User: A lone tryptophan sits toward one end of the binding site on this HTH marR-type domain-containing protein. How does a minibinder engage it and the surface beyond?

Target: MIRDDEEPVGLGALDRVTWALRRAELAVQTLKEQRLRPLGMAAAHYTLLISVHSEPGLAGAELARRLNVTPQAVASLVTRLEGRGQLERREHPRHRHVQELHLTDAGREALRAADQVIADIERHITEGLGPEESAQLLTLLDHVSKTVRNA

Starting minibinder: SRSRRRRRRRIRELRQQAAEALRYILFAQRLLRALRNGRGEGREPAGDDDFDYQMLEGRLRALREMLRVILRALRAAIAA

A model of the two together, with the target as the first chain:
């Protein structure tokens, strides 16, 4: 009885929007990893750097939640990037026990180099889809995000 | 017939998706092995609290689950 329900449910799932999103995201992440490796950067390092750049003062615990890793893993990477001179910790102006993450000039330079790689991947995707379908896809993905938020 | 053509097209699509997932898995496995071996520099092998290890292991887990689902669907499509 329990074994019989696995196959029928699994078959329908492959035609769902959520399956297509998962497949595309995993494919893009793999390509990012391949293209960032010659720079000595894991794709996840780029994700940390762009997150800190976009949200100055982002707390490490929040970043750990977003990346689905432990706070210790984030602290380990932050310490490594601090040692490279790419990140620094600063005290939060209102919550003295909170450490804020900030990019240094060297961190912004590393991010800029990695972002060129990511921009090339974006160009590859948009050239394959064409400008009309690319714009449409952005609109549809935004709509999906809003629909899920209102659930 | 129309039904047989749809079945054949679905099998081709599932085979292509499985091949894609497998390529990604093999690439991720290669990176994980390099990380665990502390490649080239006398570095300590990555432990469970290492950022790179956790991210890569998580991605590998997601890719393996995706392949498992695809293969299950492929078996069902072939058996029909």
């Amino acid at each position: 009885m329990i074994r019989d329900d696995e196959e029928p449910v699994g078959l329908g799932a492959l035609d769902r929007v959520t399956w297509a999103l998962r497949r595309a995201e995993l494919a893009v992440q793999t390509l990012k990893e391949q293209r960032l490796r010659p720079l000595g950067m894991a794709a996840a390092h780029y994700t940390l750097l762009i997150s800190v750049h976009s949200e100055p003062g982002l707390a490490g615990a929040e970043l750990a939640r977003r990346l689905n890793v432990t706070p210790q893993a984030v602290a380990s990477l932050v310490t490594r990037l601090e040692g490279r001179g790419q990140l620094e910790r600063r005290e939060h102006p209102r919550h003295r026990h909170v450490q804020e993450l900030h990019l240094t000039d060297a961190g912004r330079e590393a991010l800029r180099a990695a972002d060129q790689v990511i921009a090339d991947i974006e160009r590859h995707i948009t050239e394959g889809l064409g400008p009309e379908e690319s714009a449409q896809l952005l609109t549809l993905l935004d709509h999906v995000s809003k629909t899920v938020r209102n659930a | 017939s129309r039904s047989r053509r749809r079945r054949r097209r679905r099998i081709r699509e599932l085979r292509q998706q499985a091949a894609e997932a497998l390529r990604y898995i093999l690439f991720a496995q290669r990176l994980l092995r390099a990380l665990r071996n502390g490649r080239g520099e006398g570095r300590e092998p990555a432990g469970d609290d290492d950022f790179d290890y956790q991210m890569l292991e998580g991605r590998l887990r997601a890719l393996r689950e995706m392949l498992r689902v695809i293969l299950r669907a492929l078996r069902a499509a072939i058996a029909a």

Reply: The binder's second helix covers that tryptophan, W19, with M66, V69 and I70, while its F51 settles among target A44, L67, V69, A73 and L77. The first helix runs past target R23, T30 and R37, and the connecting loop approaches target R80. None of these binders has been made or assayed, so every structure and outcome is a prediction. Each step modifies the best design so far, called the parent.

User: What does E20R do in the first helix?

Reply: It ranks far worse than the parent. E20 forms a salt bridge with target R23, whereas the arginine variant cannot be placed reliably. Replacing an attraction with two facing positive charges is the likely cause.

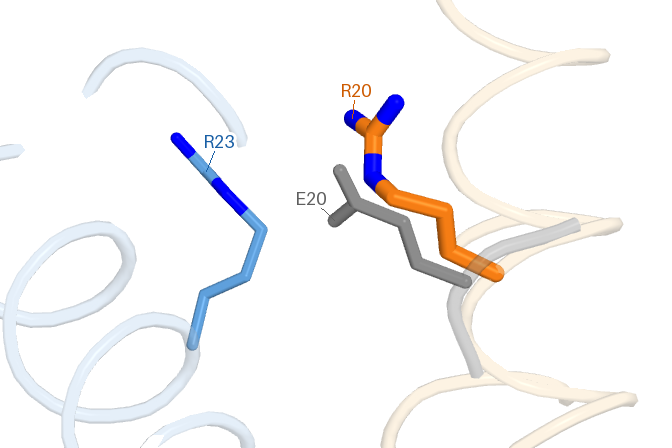
E20R beside target R23, with the old side chain gray, the new one orange and the target residue blue. These views use one predicted model apiece and draw its polar contacts as dashes; a bond that most other predictions lack is treated as absent in the text.

User: And L14R, on the same helix?

Reply: The calculation strongly disfavors it. Binder L14 only grazes the target's own L14, yet with arginine no dependable binding mode emerges. A charge may be hard to accommodate beside that nonpolar patch.

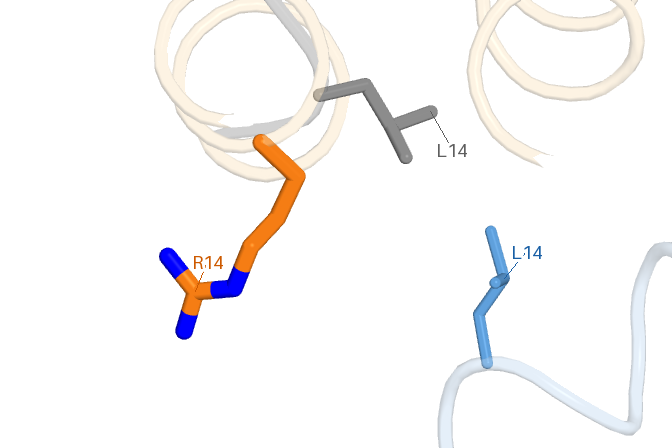
L14R near target L14, with the variant overlaid on the parent's pose.

User: How does A28M fare, further along?

Reply: It outperforms the parent in silico and is carried forward. Alanine makes no consistent contact, while methionine reaches target T30, plausibly filling spare room. Binder D52 also leaves target H45 and pairs with target R37, close to E33, so the benefit may not be purely local.

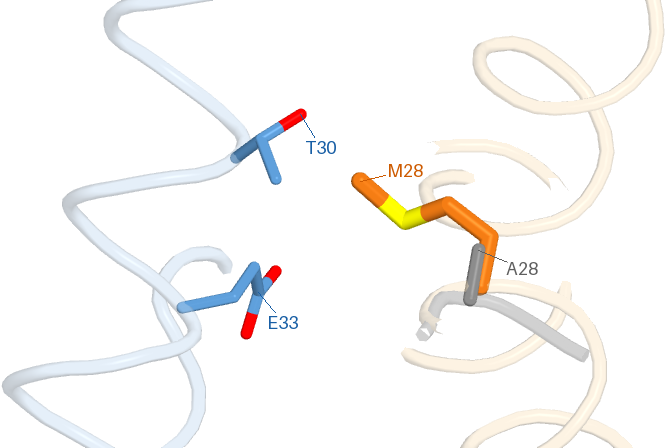
A28M with target T30 and E33.

User: What about L31F, a turn later?

Reply: This variant is predicted to bind much more weakly. Leucine rests against target E33 and R37; phenylalanine keeps R37 but exchanges E33 for A42, and binder F27 loses target T30. The rigid ring may disturb the packing around it.

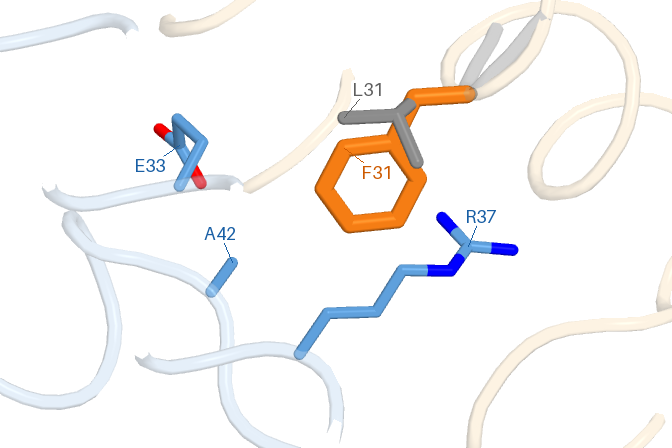
L31F with target E33, R37 and A42.

User: What happens with G40F in the loop?

Reply: It ranks worse. The glycine has no lasting contact, and phenylalanine gains target R37, G40, M41 and A42, so these contacts do not explain the decline. The loop may need glycine's backbone freedom.

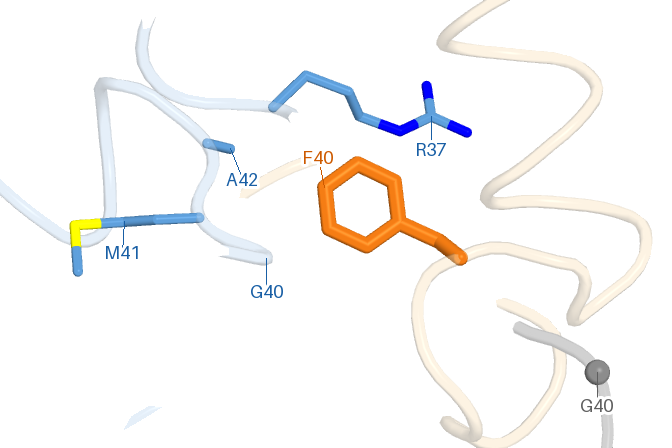
G40F with target R37, G40, M41 and A42, the old binder overlaid on the new pose.

User: And E41D next door?

Reply: The ranking is essentially unchanged, and the parent stays. Neither acid holds a contact with the target, so shortening the side chain presumably matters little.

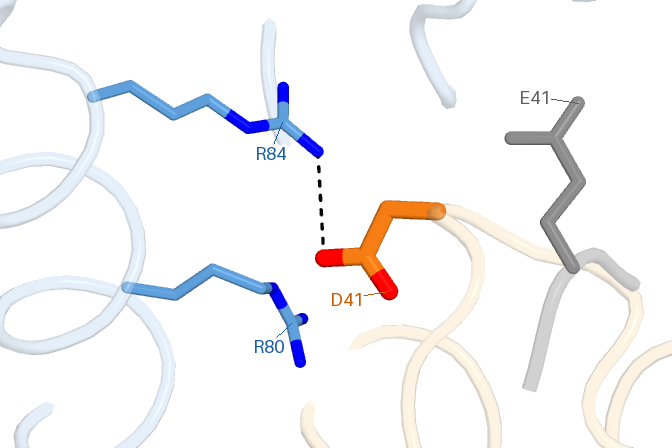
E41D with target R80 and R84, the old binder overlaid on the new pose.

User: Suppose L14E, R39K, L56K and M66Q come together, across both helices and the loop.

Reply: They underperform badly in silico, leaving no trustworthy pose. In the parent, binder L14 brushes target L14, R39 has no steady partner, L56 meets target E33, and M66 lies against target W19, R22, R23 and L26. Making three nonpolar contacts polar probably costs packing, but no single substitution can be blamed.

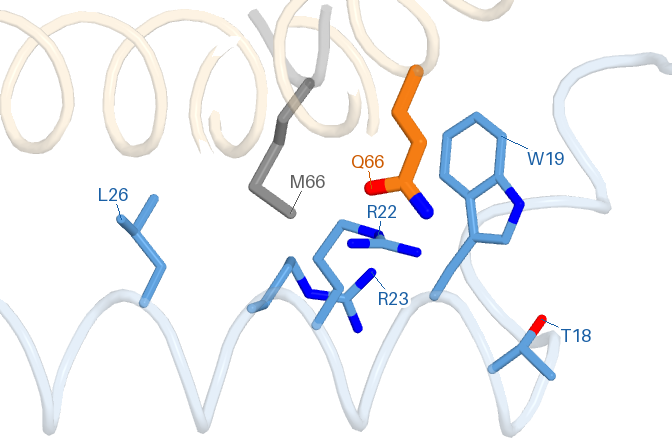
M66Q with target T18, W19, R22, R23 and L26.

User: What does Q54V do, early in the second helix?

Reply: It is strongly disfavored by the calculation. Glutamine touches target V69 and hydrogen-bonds to both the side chain and backbone of target T70. Valine cannot make those bonds and only skims V69. Their loss may be costly in this parent, though binder D52 also switches from target R37 to R80.

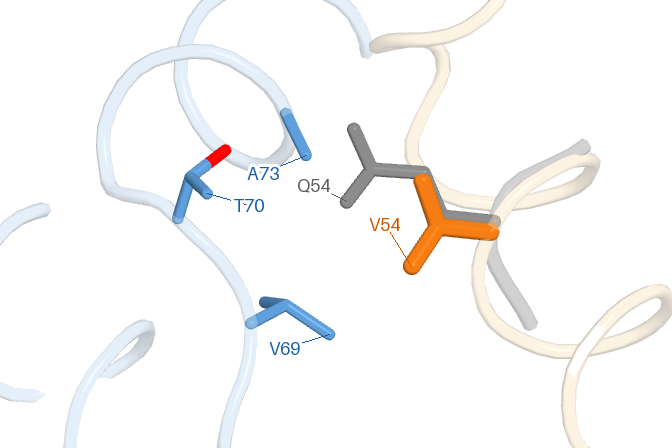
Q54V with target V69, T70 and A73.

User: How about E13Q in the first helix, with D52E, Q54I and R59H in the second?

Reply: The combination ranks better and becomes the parent. D52 pairs with target R37 but sits near the like-charged E33; the longer E52 bridges to target R80 and lies against A42, A44 and L77. H59 gives up arginine's salt bridge to target E33, stays against Q29, reaches L26 and hydrogen-bonds to T30. Position 13 makes no regular contact either way.

I54 loses the bonds to target T70 and merely grazes A73, so those bonds are dispensable in this setting. The changes at 52 or 59 may compensate, but this step isolates neither.

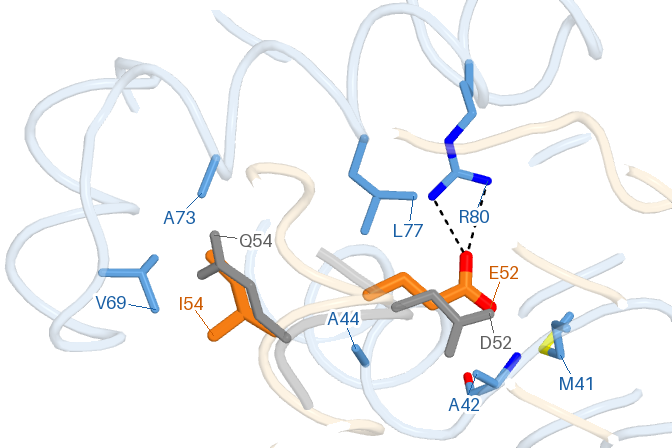
D52E and Q54I with target A42, A44, V69, A73, L77 and R80.

User: What comes of F51V, at the start of the second helix?

Reply: It ranks about level with the parent and is not kept. Valine loses target A44 and L67 but retains V69, A73 and L77, adds V74, and preserves the backbone hydrogen bond to A73. A smaller nonpolar side chain apparently suffices.

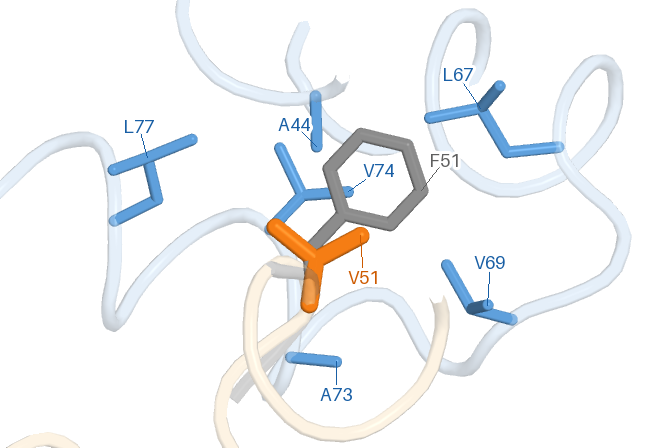
F51V among target A44, L67, V69, A73, V74 and L77.

User: And L56E, further up that helix?

Reply: The calculation has no real preference, so leucine stays. Leucine touches target E33 and A42. Glutamate keeps A42 and hydrogen-bonds to the target backbone at A43 and A44, but brings its charge near E33. Gain and repulsion may cancel.

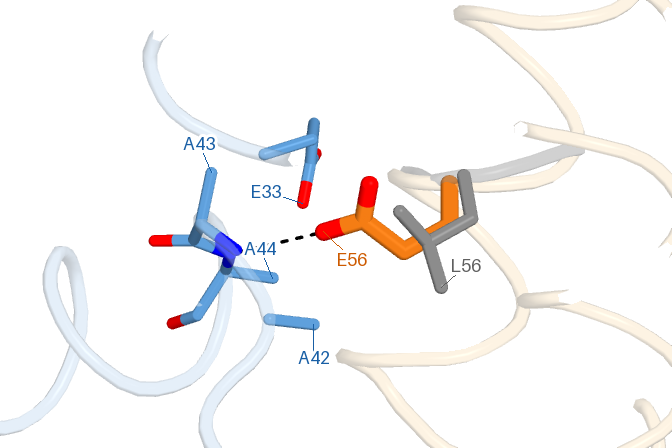
L56E with target E33, A42, A43 and A44.

User: What if the loop takes P45W and D50Y while the second helix takes E52R and A73K?

Reply: Predicted binding is far weaker, with no reliable placement. In the parent, D50 and E52 both form salt bridges with target R80, P45 brushes it, and binder A73 lightly meets target L11 and L14. Removing both acids and adding an arginine near R80 is a plausible cause, although the substitutions cannot be separated.

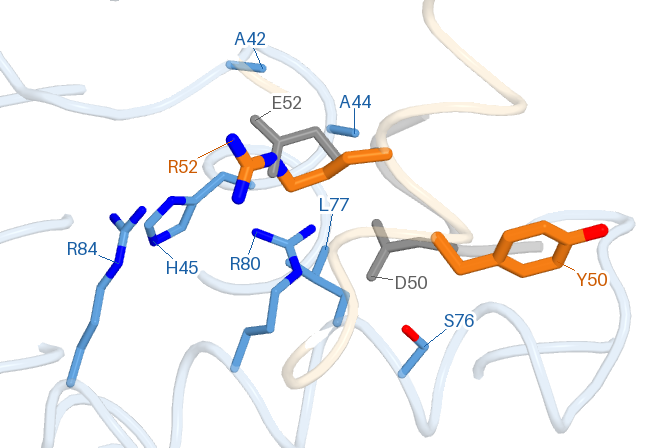
E52R and D50Y with target H45, S76, L77 and R80, the variant overlaid on the parent's pose.

User: How does R43N in the loop compare?

Reply: It performs about the same in silico and is left behind. Arginine touches target G40 and sits near the positive R84, while asparagine hydrogen-bonds to R84. The friendlier pairing brings no evident advantage.

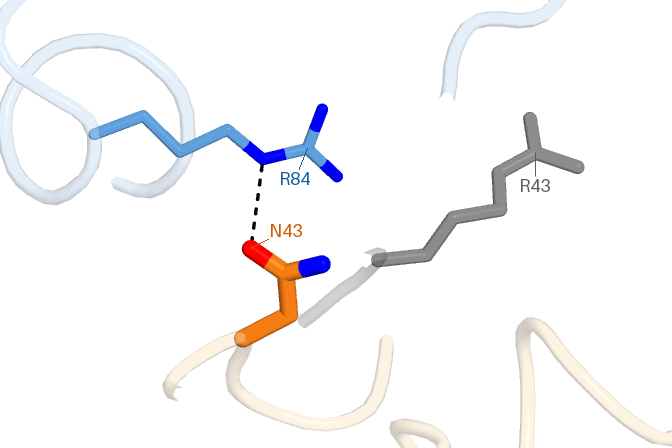
R43N with target R84, the old binder overlaid on the new pose.

User: What about E52Y alone?

Reply: It ranks far worse. Tyrosine lies against target A42 and H45 but loses A44, L77 and the salt bridge to R80. Binder D50 also lets go of target S76. This suggests that an acid suits this arginine-flanked spot better than a bulky neutral ring.

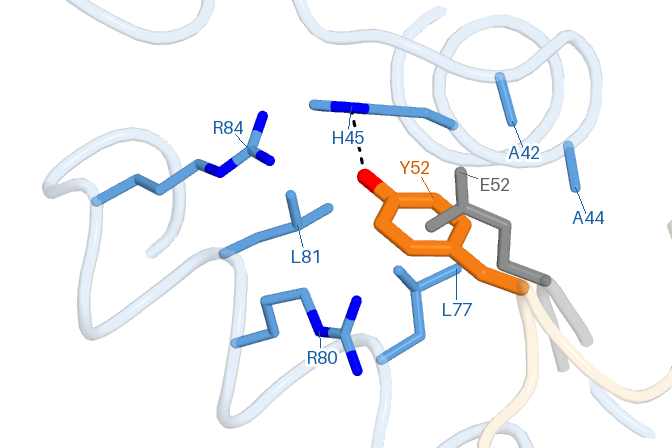
E52Y with target A42, A44, H45, L77 and R80.

User: And L14M, Y24F, F51P and L56N, spread over both helices?

Reply: The calculation heavily disfavors the set. M14 remains a glancing contact, F24 trades target A27 for Q34, and N56 only skims target E33 and A42. P51 loses target A44 and L67, along with the backbone bond to A73, perhaps because proline has no amide hydrogen. The binder also shifts, pulling its Q17 off target R23 and its F27 off target E33 and Q34. Which substitution drives this is unresolved.

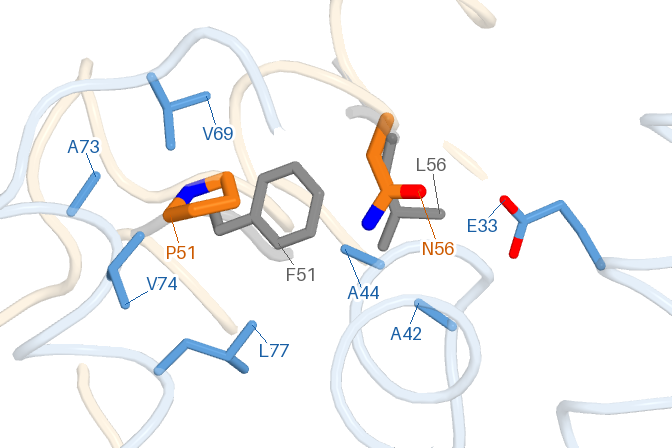
F51P and L56N with target E33, A42, A44, V69, A73 and L77.

User: What does M55Y do in the second helix?

Reply: It underperforms the parent in silico. Tyrosine keeps methionine's contact with target A44 and adds a hydrogen bond to Q29, while binder L56 loses target A42. The ring may crowd its neighbor, but the contacts offer no clear explanation.

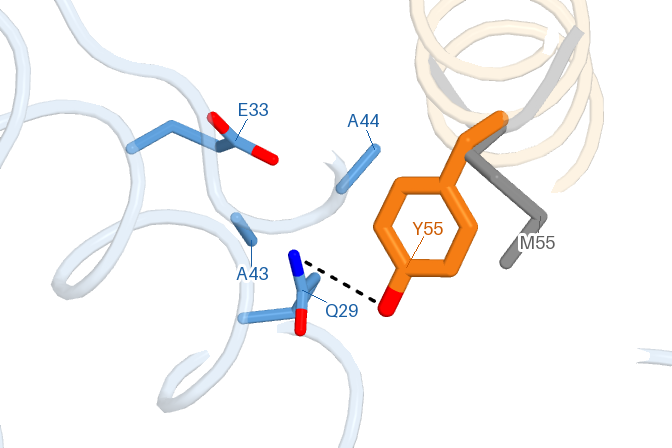
M55Y with target Q29, E33, A43 and A44.

User: And G42A in the loop?

Reply: Predicted binding hardly changes, so glycine remains. Alanine adds a faint touch on target R84 where glycine has no stable contact. Binder R43 moves away from R84 and L56 leaves target A42, with little apparent net effect.

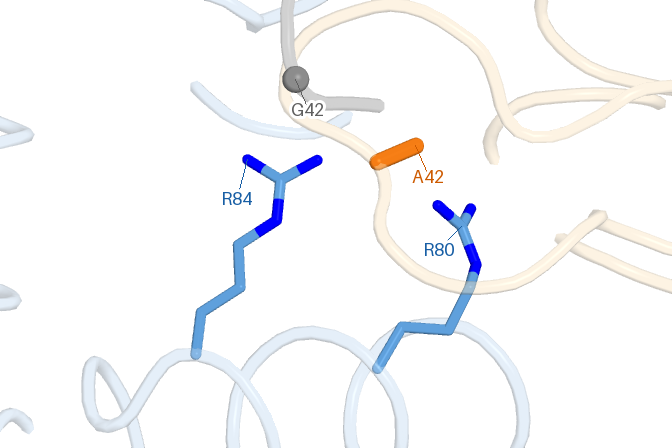
G42A with target R80 and R84, the old binder overlaid on the new pose.

User: How do D50R, F51Y, I54V and A62M fare, from the loop into the second helix?

Reply: Together they rank far worse. D50 hydrogen-bonds to target S76 and the L77 backbone and pairs with R80, whereas arginine only grazes target A73 and S76. Y51 keeps phenylalanine's contacts, M62 meets target L26 as alanine does, and V54 loses a marginal touch. The charge reversal is the leading suspect, though it is not isolated.

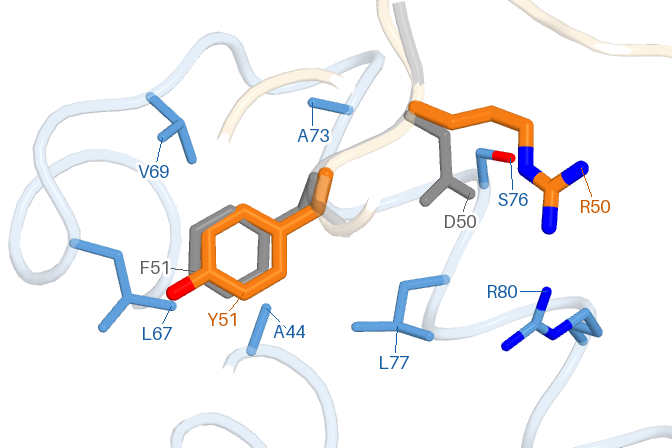
F51Y and D50R with target A44, L67, V69, A73, S76, L77 and R80.

User: What about A34D in the first helix?

Reply: It is predicted to bind more tightly and is kept. Alanine has no consistent partner, while aspartate forms a salt bridge with target R37. That pairing probably outweighs the loss of binder R10's bridge to target D15 and of L56's contact with target A42.

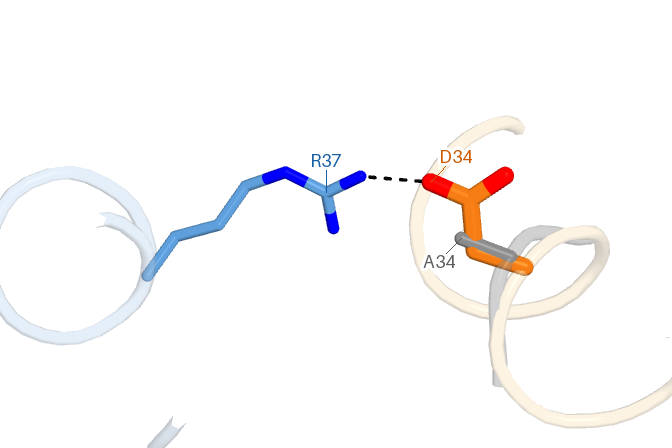
A34D with target R37.

User: Which design comes out best overall?

Reply: The one carrying E13Q, A28M, A34D, D52E, Q54I and R59H. It ranks far better than the starting design, and its interface is modelled with confidence.

Final minibinder: SRSRRRRRRRIRQLRQQAAEALRYILFMQRLLRDLRNGRGEGREPAGDDDFEYIMLEGHLRALREMLRVILRALRAAIAA

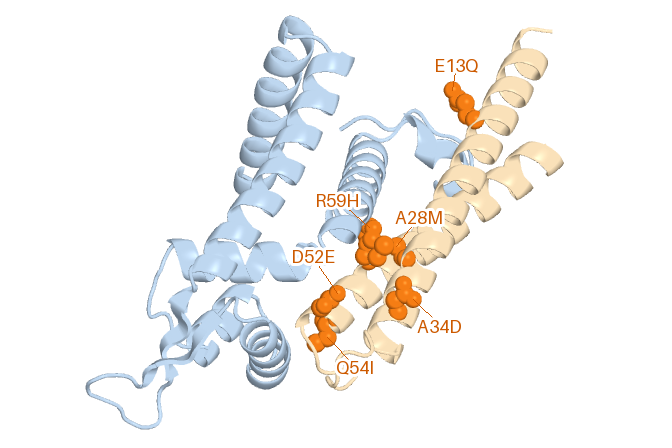
The final complex, with the target pale blue, the binder pale orange and side chains that differ from the start as orange spheres.

User: So what does this target want from a binder?

Reply: The predictions favor acids facing its arginines: binder E20 at target R23, D34 at target R37, and D50 and E52 at target R80. They also favor nonpolar cover, with binder M66, V69 and I70 over target W19, L14 by the target's L14, and M28 and L31 along target E33 and R37. Binder Y24, F27 and H59 line the same target helix, though their individual worth is unknown. Position 51 appears to need a nonpolar side chain, phenylalanine or valine, with its backbone bond to target A73 intact.

The calculations argue against positive charge at binder 14 and 20 and, less certainly, at 50 and 52. They also disfavor the aromatic substitutions at 31, 40, 52 and 55, even where these add contacts. The changes at loop positions 41 to 43 make little predicted difference.